# Reshaping a minibinder's interface with a fibronectin type-III domain

The target was the fibronectin type-III domain of human peripheral-type benzodiazepine receptor-associated protein 1.

Target sequence: VPYPRRLVVLKQLAHSVVLAWEPPPEQVELHGFHICVNGELRQALGPGAPPKAVLENLDLWAGPLHISVQALTSRGSSDPLRCCLAVGARAG

Starting minibinder: HHMSRGELARELRRVGREVTALGRRSLKRLRRMLKRASGARAFLIRVTIRMIQRHIAFMKAHVESAEDKETMIDIFEIRRAQIRSAMRALQ

Backbone model:
């Protein structure tokens, strides 16, 4: 499944980010999304939400964060579509 | 369409109260569900509990102090949608 794609940061706050992505086309039955940060599942969302999320309690100063969004569909998800973002900065 | 600074502050407080109440009701339900859950379902319930706890803490921290109240209202509305969506995934 080639979705989601175009994962972007709409806004960055001190310890949180607002994300948006392109959801699968309407003809693909969507069951939800899983959102991970550095491999840890942070949010398990169902259908009907806008393709946006807010992640909180992020350590944006400790180093880059790898964020991924995986769509769950009726056709399965053989691989999560990882629209990984390196957010934050390395602390000295 | 256009809201004054006082109207935006009032609206942000209203949305914050509504979403916090939704979050607290959802947490109560999730804790009952967790008592009867195991394996992968219990894991997803715990992920969702933590997400909602983080949402409530965020809203408490920002409802009075946000400089851009219009943007913060939008963020709180995303939080509302996330809670509703996560609860549907567990139904």
């Amino acid at each position: 499944v080639p979705y989601p794609r175009r994962l972007v940061v709409l806004k960055q706050l001190a310890h949180s980010v607002v994300l948006a992505w392109e959801p699968p086309p309407e003809q693909v039955e969507l069951h939800g999304f899983h959102i991970c940060v550095n491999g840890e599942l942070r949010q398990a969302l169902g259908p009907g939400a806008p393709p946006k999320a807010v992640l909180e309690n992020l350590d944006l100063w400790a180093g880059p964060l790898h964020i991924s969004v995986q769509a769950l569909t009726s056709r399965g998800s053989s691989d999560p579509l990882r629209c990984c973002l390196a957010v934050g900065a390395r602390a000295g | 369409h256009h809201m004054s600074r006082g109207e935006l502050a009032r609206e942000l407080r209203r949305v914050g109260r509504e979403v916090t109440a939704l979050g607290r009701r959802s947490l109560k339900r999730l804790r009952r569900m967790l008592k009867r859950a195991s394996g992968a379902r219990a894991f997803l319930i715990r992920v969702t509990i933590r997400m909602i706890q983080r949402h409530i803490a965020f809203m408490k921290a920002h409802v009075e102090s946000a400089e851009d109240k219009e943007t913060m209202i939008d963020i709180f509305e995303i939080r509302r949608a996330q809670i509703r969506s996560a609860m549907r995934a567990l139904q």

All the structures and binding outcomes described here were computed, and none was measured.

## Around the target's Glu56 and Lys11

The first variant combined two binder swaps, R54N and T71E, and came out ahead in the prediction. On the binder's second helix, Arg54 had rested against the target's Asn57 and its similarly charged Arg42, whereas neutral Asn54 lay against target Glu56. On the third helix, Glu71 added a salt bridge to target Lys11, which threonine had only touched. Less repulsion or more attraction could explain the gain, but neither swap was tested alone. This variant became the parent sequence.

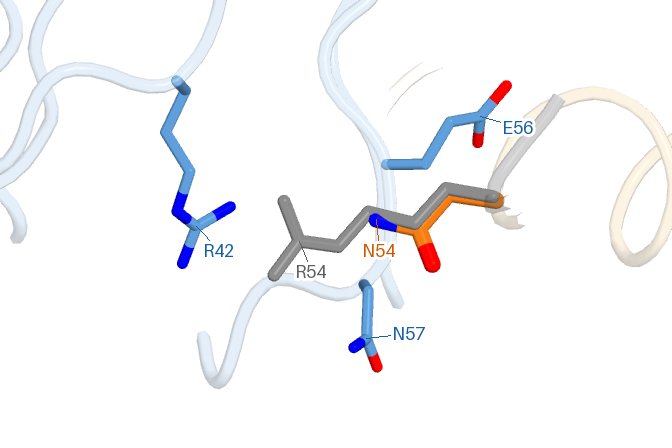
R54N is shown near target Arg42, Glu56 and Asn57, with the old side chain in gray, the new one in orange and the target's residues in blue. Here and below, any dashes link polar atoms that lie close in one sampled model; the discussion ignores those that don't recur across predictions.

Next, R79P was predicted to stabilize the complex. Proline kept arginine's contact with target Val54 but gave up a salt bridge to Glu56. Meanwhile, binder Asn54 gained a hydrogen bond to target Asn57, and binder His55 and Phe58 reached target Val54 and Ser16, respectively. Proline usually strains a helix, but removing the long arginine may have let the neighboring helix settle closer. The swap joined the parent sequence.

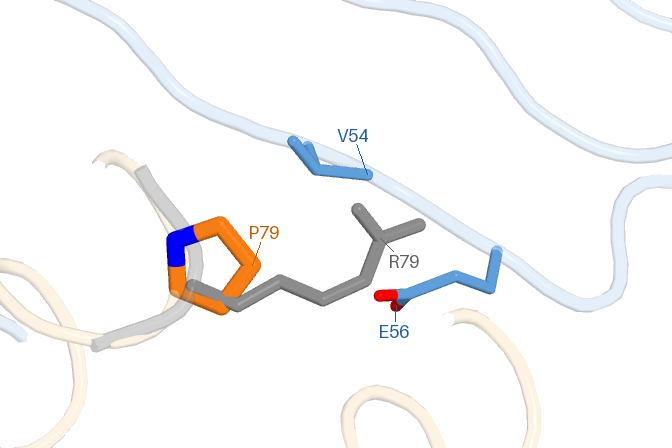
R79P is shown with target Val54 and Glu56.

Pairing M51R with H55T brought a predicted loss. Where methionine had simply touched target Gln43, Arg51 hydrogen-bonded to it and formed a salt bridge with Glu56. Thr55 kept histidine's hydrogen bond to target Glu56 but lost the packing there and on Val54, while binder Asn54 lost its contacts. The new polar bonds apparently did not make up for the looser fit.

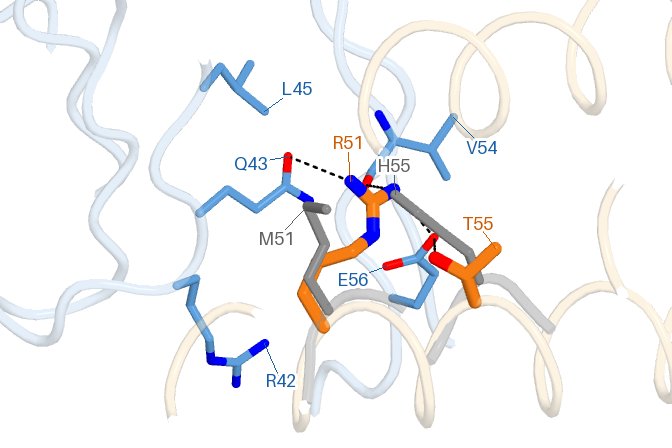
M51R and H55T appear beside target Arg42, Gln43, Leu45, Val54 and Glu56.

F58L left the prediction essentially unchanged. The binder's aromatic ring had spanned target Leu13, Ser16, Val54 and Glu56, while leucine reached only Glu56. The contacts do not explain why this cost so little. As with any tie, the parent sequence was kept.

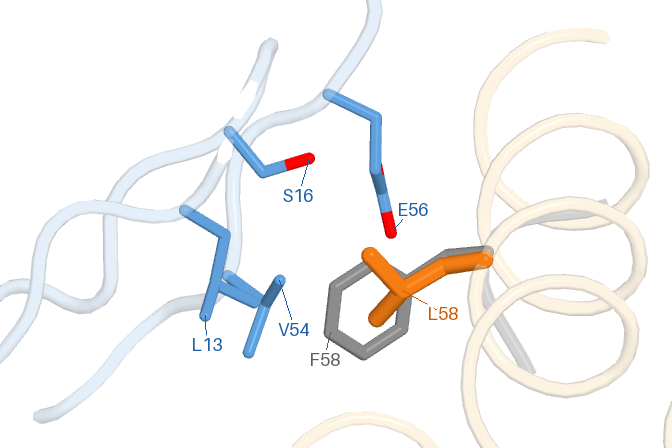
F58L is drawn with target Leu13, Ser16, Val54 and Glu56.

## The target's Gln43 strand and adjoining loop

A variant carrying A40R and A81D came out level in the prediction. Binder Ala40 had made no lasting contact, and arginine merely grazed target His34. Asp81 leaned on target Pro50 as alanine had, so neither new charge found a firm partner.

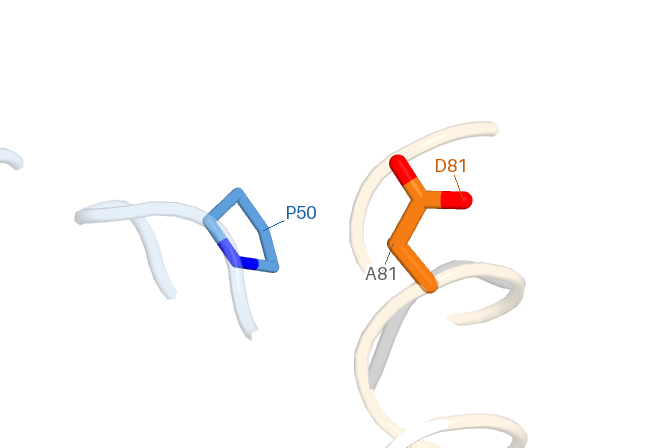
A81D sits beside target Pro50.

Q82M was predicted to destabilize the complex. Binder Gln82 had nestled against target Leu45 and Ala53 while hydrogen-bonding to Gln43 and the backbone of Val54. Methionine preserved the packing but could not supply those bonds, suggesting that this site needs a polar group as well as a good fit.

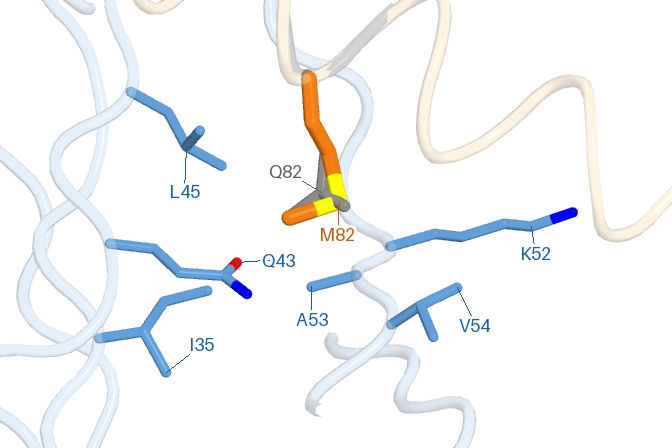
Q82M is shown among target Ile35, Gln43, Leu45, Lys52, Ala53 and Val54.

Together, M51I and N54E produced a large predicted loss. Ile51 lost methionine's contact with target Gln43, and binder Val47 came away from target Arg42 and Gln43. Glu54 retained the hydrogen bond to target Asn57 but put a negative charge beside Glu56. Repulsion and lost packing are both plausible causes, and this variant could not separate them.

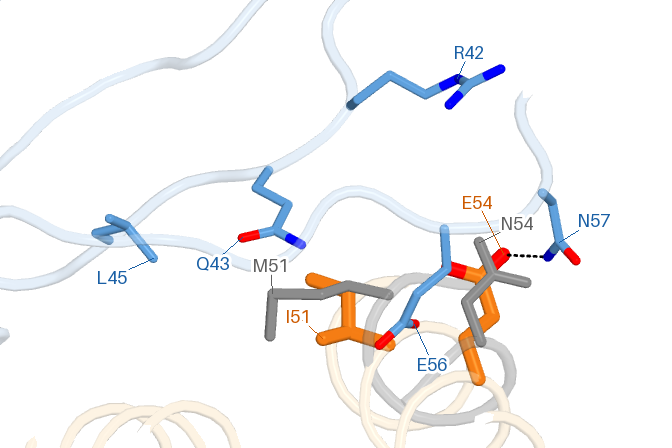
N54E and M51I appear with target Arg42, Gln43, Leu45, Glu56 and Asn57.

A86V with R88N made little predicted difference. Like alanine before it, Val86 only brushed the target. Asn88 gave up arginine's packing and backbone hydrogen bond at target Pro47, so that attachment seemed dispensable. Binder Ser85 also lost its backbone-to-backbone bond with target Gly46, and binder Gln82 switched backbone partners from target Val54 to Lys52.

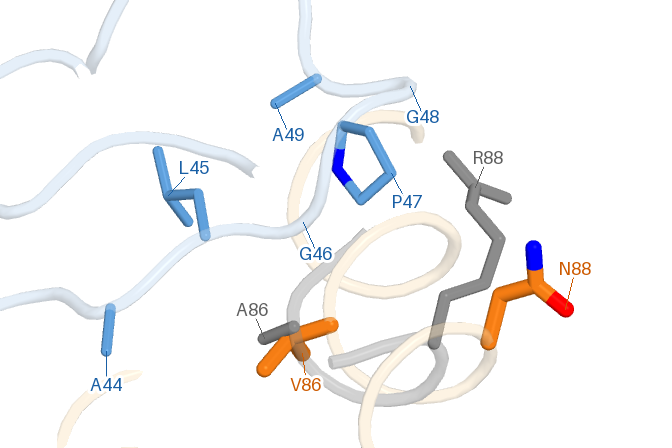
A86V and R88N are drawn along the target stretch from Ala44 to Ala49.

## The binder's third helix and its neighbors

I75V tied with the parent sequence in the prediction. Valine is a carbon smaller than isoleucine, yet it still met target Val18, which was apparently enough.

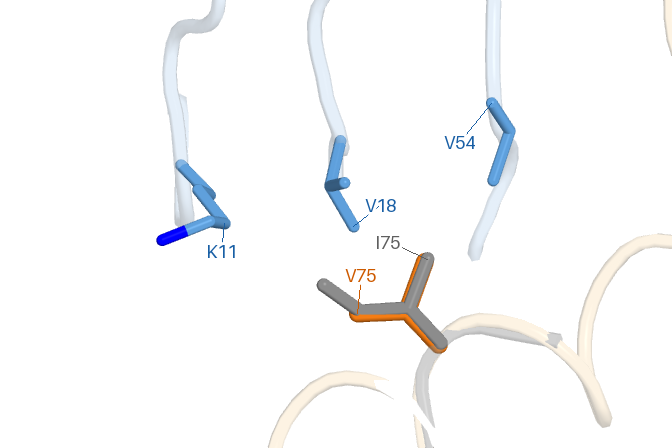
I75V is shown with target Lys11, Val18 and Val54.

A89L gave neither a predicted gain nor a loss. Alanine had skimmed target Leu45, Gly46 and Pro47, while leucine rested properly on Ala44, Leu45 and Gly46. Extra contact this close to the binder's end seemed to count for little.

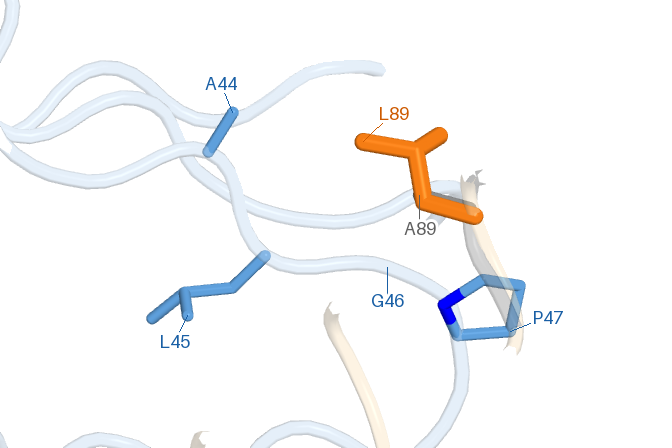
A89L appears near target Ala44, Leu45, Gly46 and Pro47.

Swapping in L44E and Q82N left the predicted stability about the same. Binder Leu44 had scarcely reached the target, and Glu44 lay against the target's Ala44. Asn82 lost glutamine's hydrogen bonds but stayed on target Leu45 and bonded to the backbone of Lys52. Compared with methionine, an amide that finds the target backbone seems to suit this position, although L44E may have masked a cost.

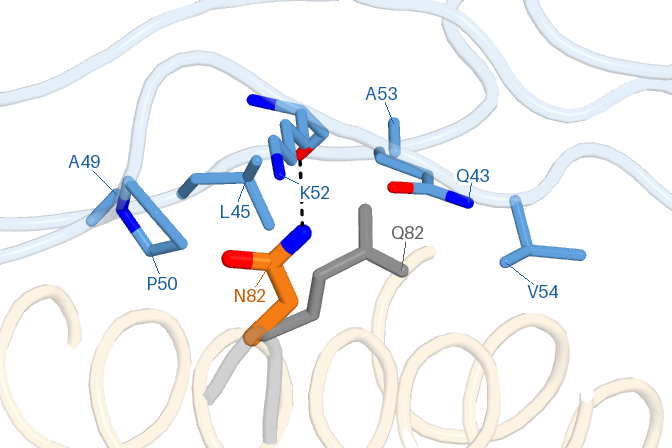
Q82N is shown with target Gln43, Leu45, Ala49, Pro50, Lys52, Ala53 and Val54.

The variant with I78F and A81P came out far behind in the prediction. Phe78 kept isoleucine's contacts with target Lys52, Ala53 and Val54 and added Val18, while Pro81 still touched target Pro50. However, binder His55 and Phe58 both lost target Val54. The larger ring may have wedged the second helix away, or another proline so near binder Pro79 may have distorted the third.

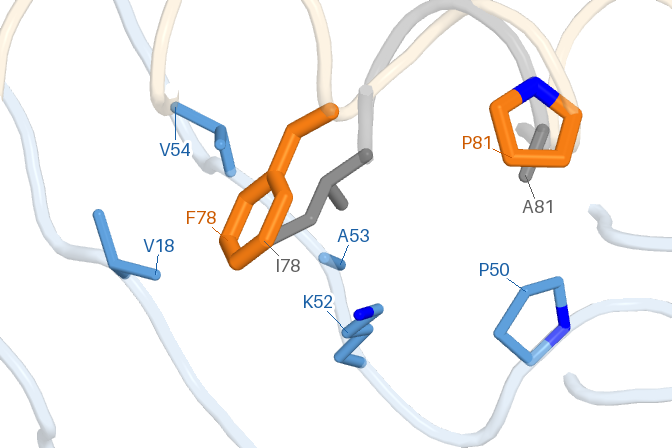
I78F and A81P are drawn beside target Val18, Pro50, Lys52, Ala53 and Val54.

I75F plus Q82F was predicted to destabilize the complex severely. Phe75 extended beyond target Val18 to Leu10 and Lys11. Phe82 pressed on target Gln43 and Leu45 without glutamine's hydrogen bonds, and binder Phe43 and Val47 lost hold of target Leu41. The missing bonds echoed Q82M, but the bulk of either ring could also have displaced the binder.

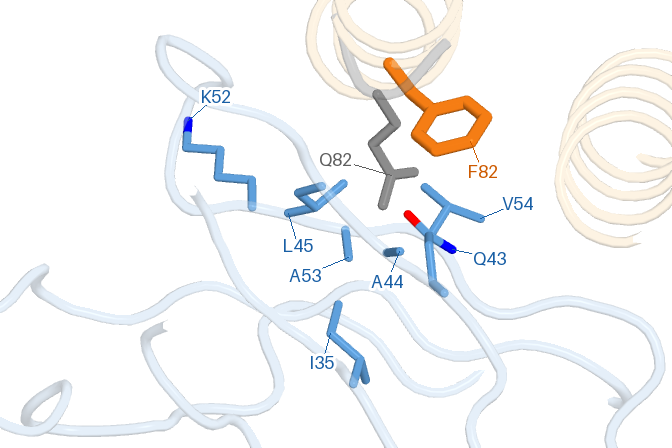
Q82F appears among target Ile35, Gln43, Ala44, Leu45, Lys52, Ala53 and Val54.

With I78L and S85T, the prediction held steady. Leu78 covered the same target strand as isoleucine, from Lys52 to Val54. Thr85 lost serine's side-chain hydrogen bond to target Gly46, but kept the bond between their backbones and gained contact with Gly48. These conservative swaps seemed to preserve enough of the fit.

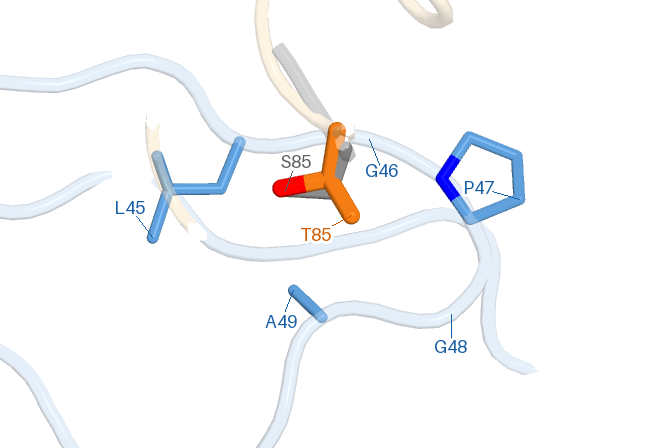
S85T is shown along the target stretch from Leu45 to Ala49.

## Opposite the target's Arg42 and Lys11

N54R, paired with A81D, came out even in the prediction. Restoring arginine removed the hydrogen bond to target Asn57 and returned a positive charge to the vicinity of Arg42, while binder Asp81 again touched target Pro50. This weakened the idea that relieving repulsion had driven the first variant's gain, although the parent sequence had since acquired Pro79.

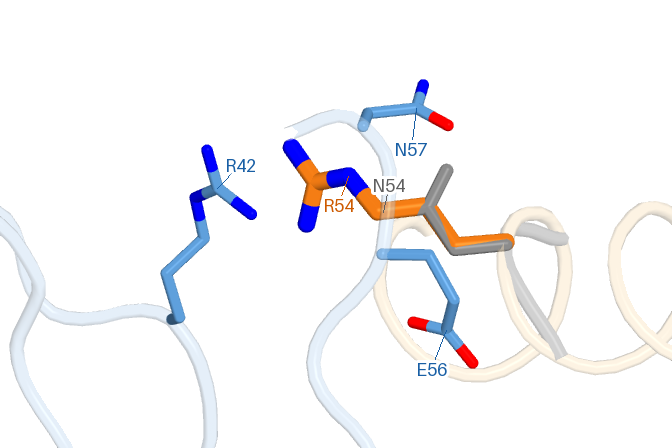
N54R is drawn with target Arg42, Glu56 and Asn57.

E71Q was predicted to leave stability much as it was. Glutamine replaced the salt bridge to target Lys11 with a hydrogen bond, and binder Ile75 gained contact with that lysine. A long polar side chain therefore seemed sufficient here, even without a charge.

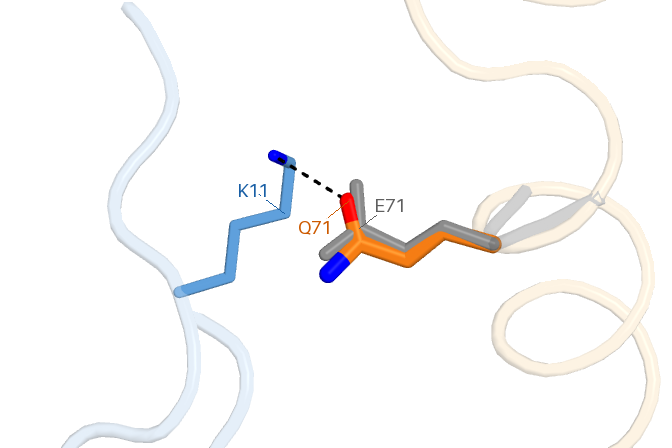
E71Q appears beside target Lys11.

## The whole interface

The best design carried R54N, T71E and R79P. It came out far ahead of the starting minibinder in the prediction, with a confidently modelled interface.

Final sequence: HHMSRGELARELRRVGREVTALGRRSLKRLRRMLKRASGARAFLIRVTIRMIQNHIAFMKAHVESAEDKEEMIDIFEIPRAQIRSAMRALQ

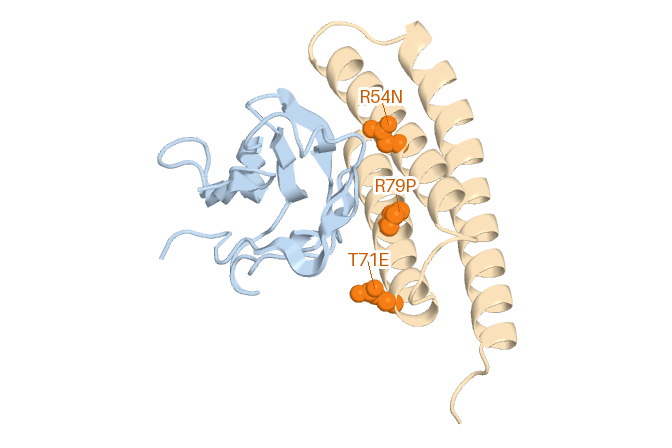
The final complex is shown with the target in pale blue, the binder in pale orange and the side chains that differ from the start as orange spheres.

The predictions favored a pair of helices lying closely across the target's strands. On the binder's second helix, hydrophobic Phe43, Val47 and Met51 covered target Leu41 to Gln43, while polar Asn54 and His55 bonded to target Asn57 and Glu56. On the third, the favored pattern was a long polar residue at 71 facing target Lys11, moderate aliphatic residues at 75 and 78, proline rather than arginine at 79, and a hydrogen-bonding amide at 82. Binder position 58 and the contacts with the target's loop around Gly46 tolerated the swaps tried.

The clearest thing to avoid was a nonpolar side chain at binder position 82. On the less certain evidence of paired swaps, the predictions also disfavored replacing Met51 or His55, a negative charge at 54, aromatic bulk at 75 or 78, and proline at 81.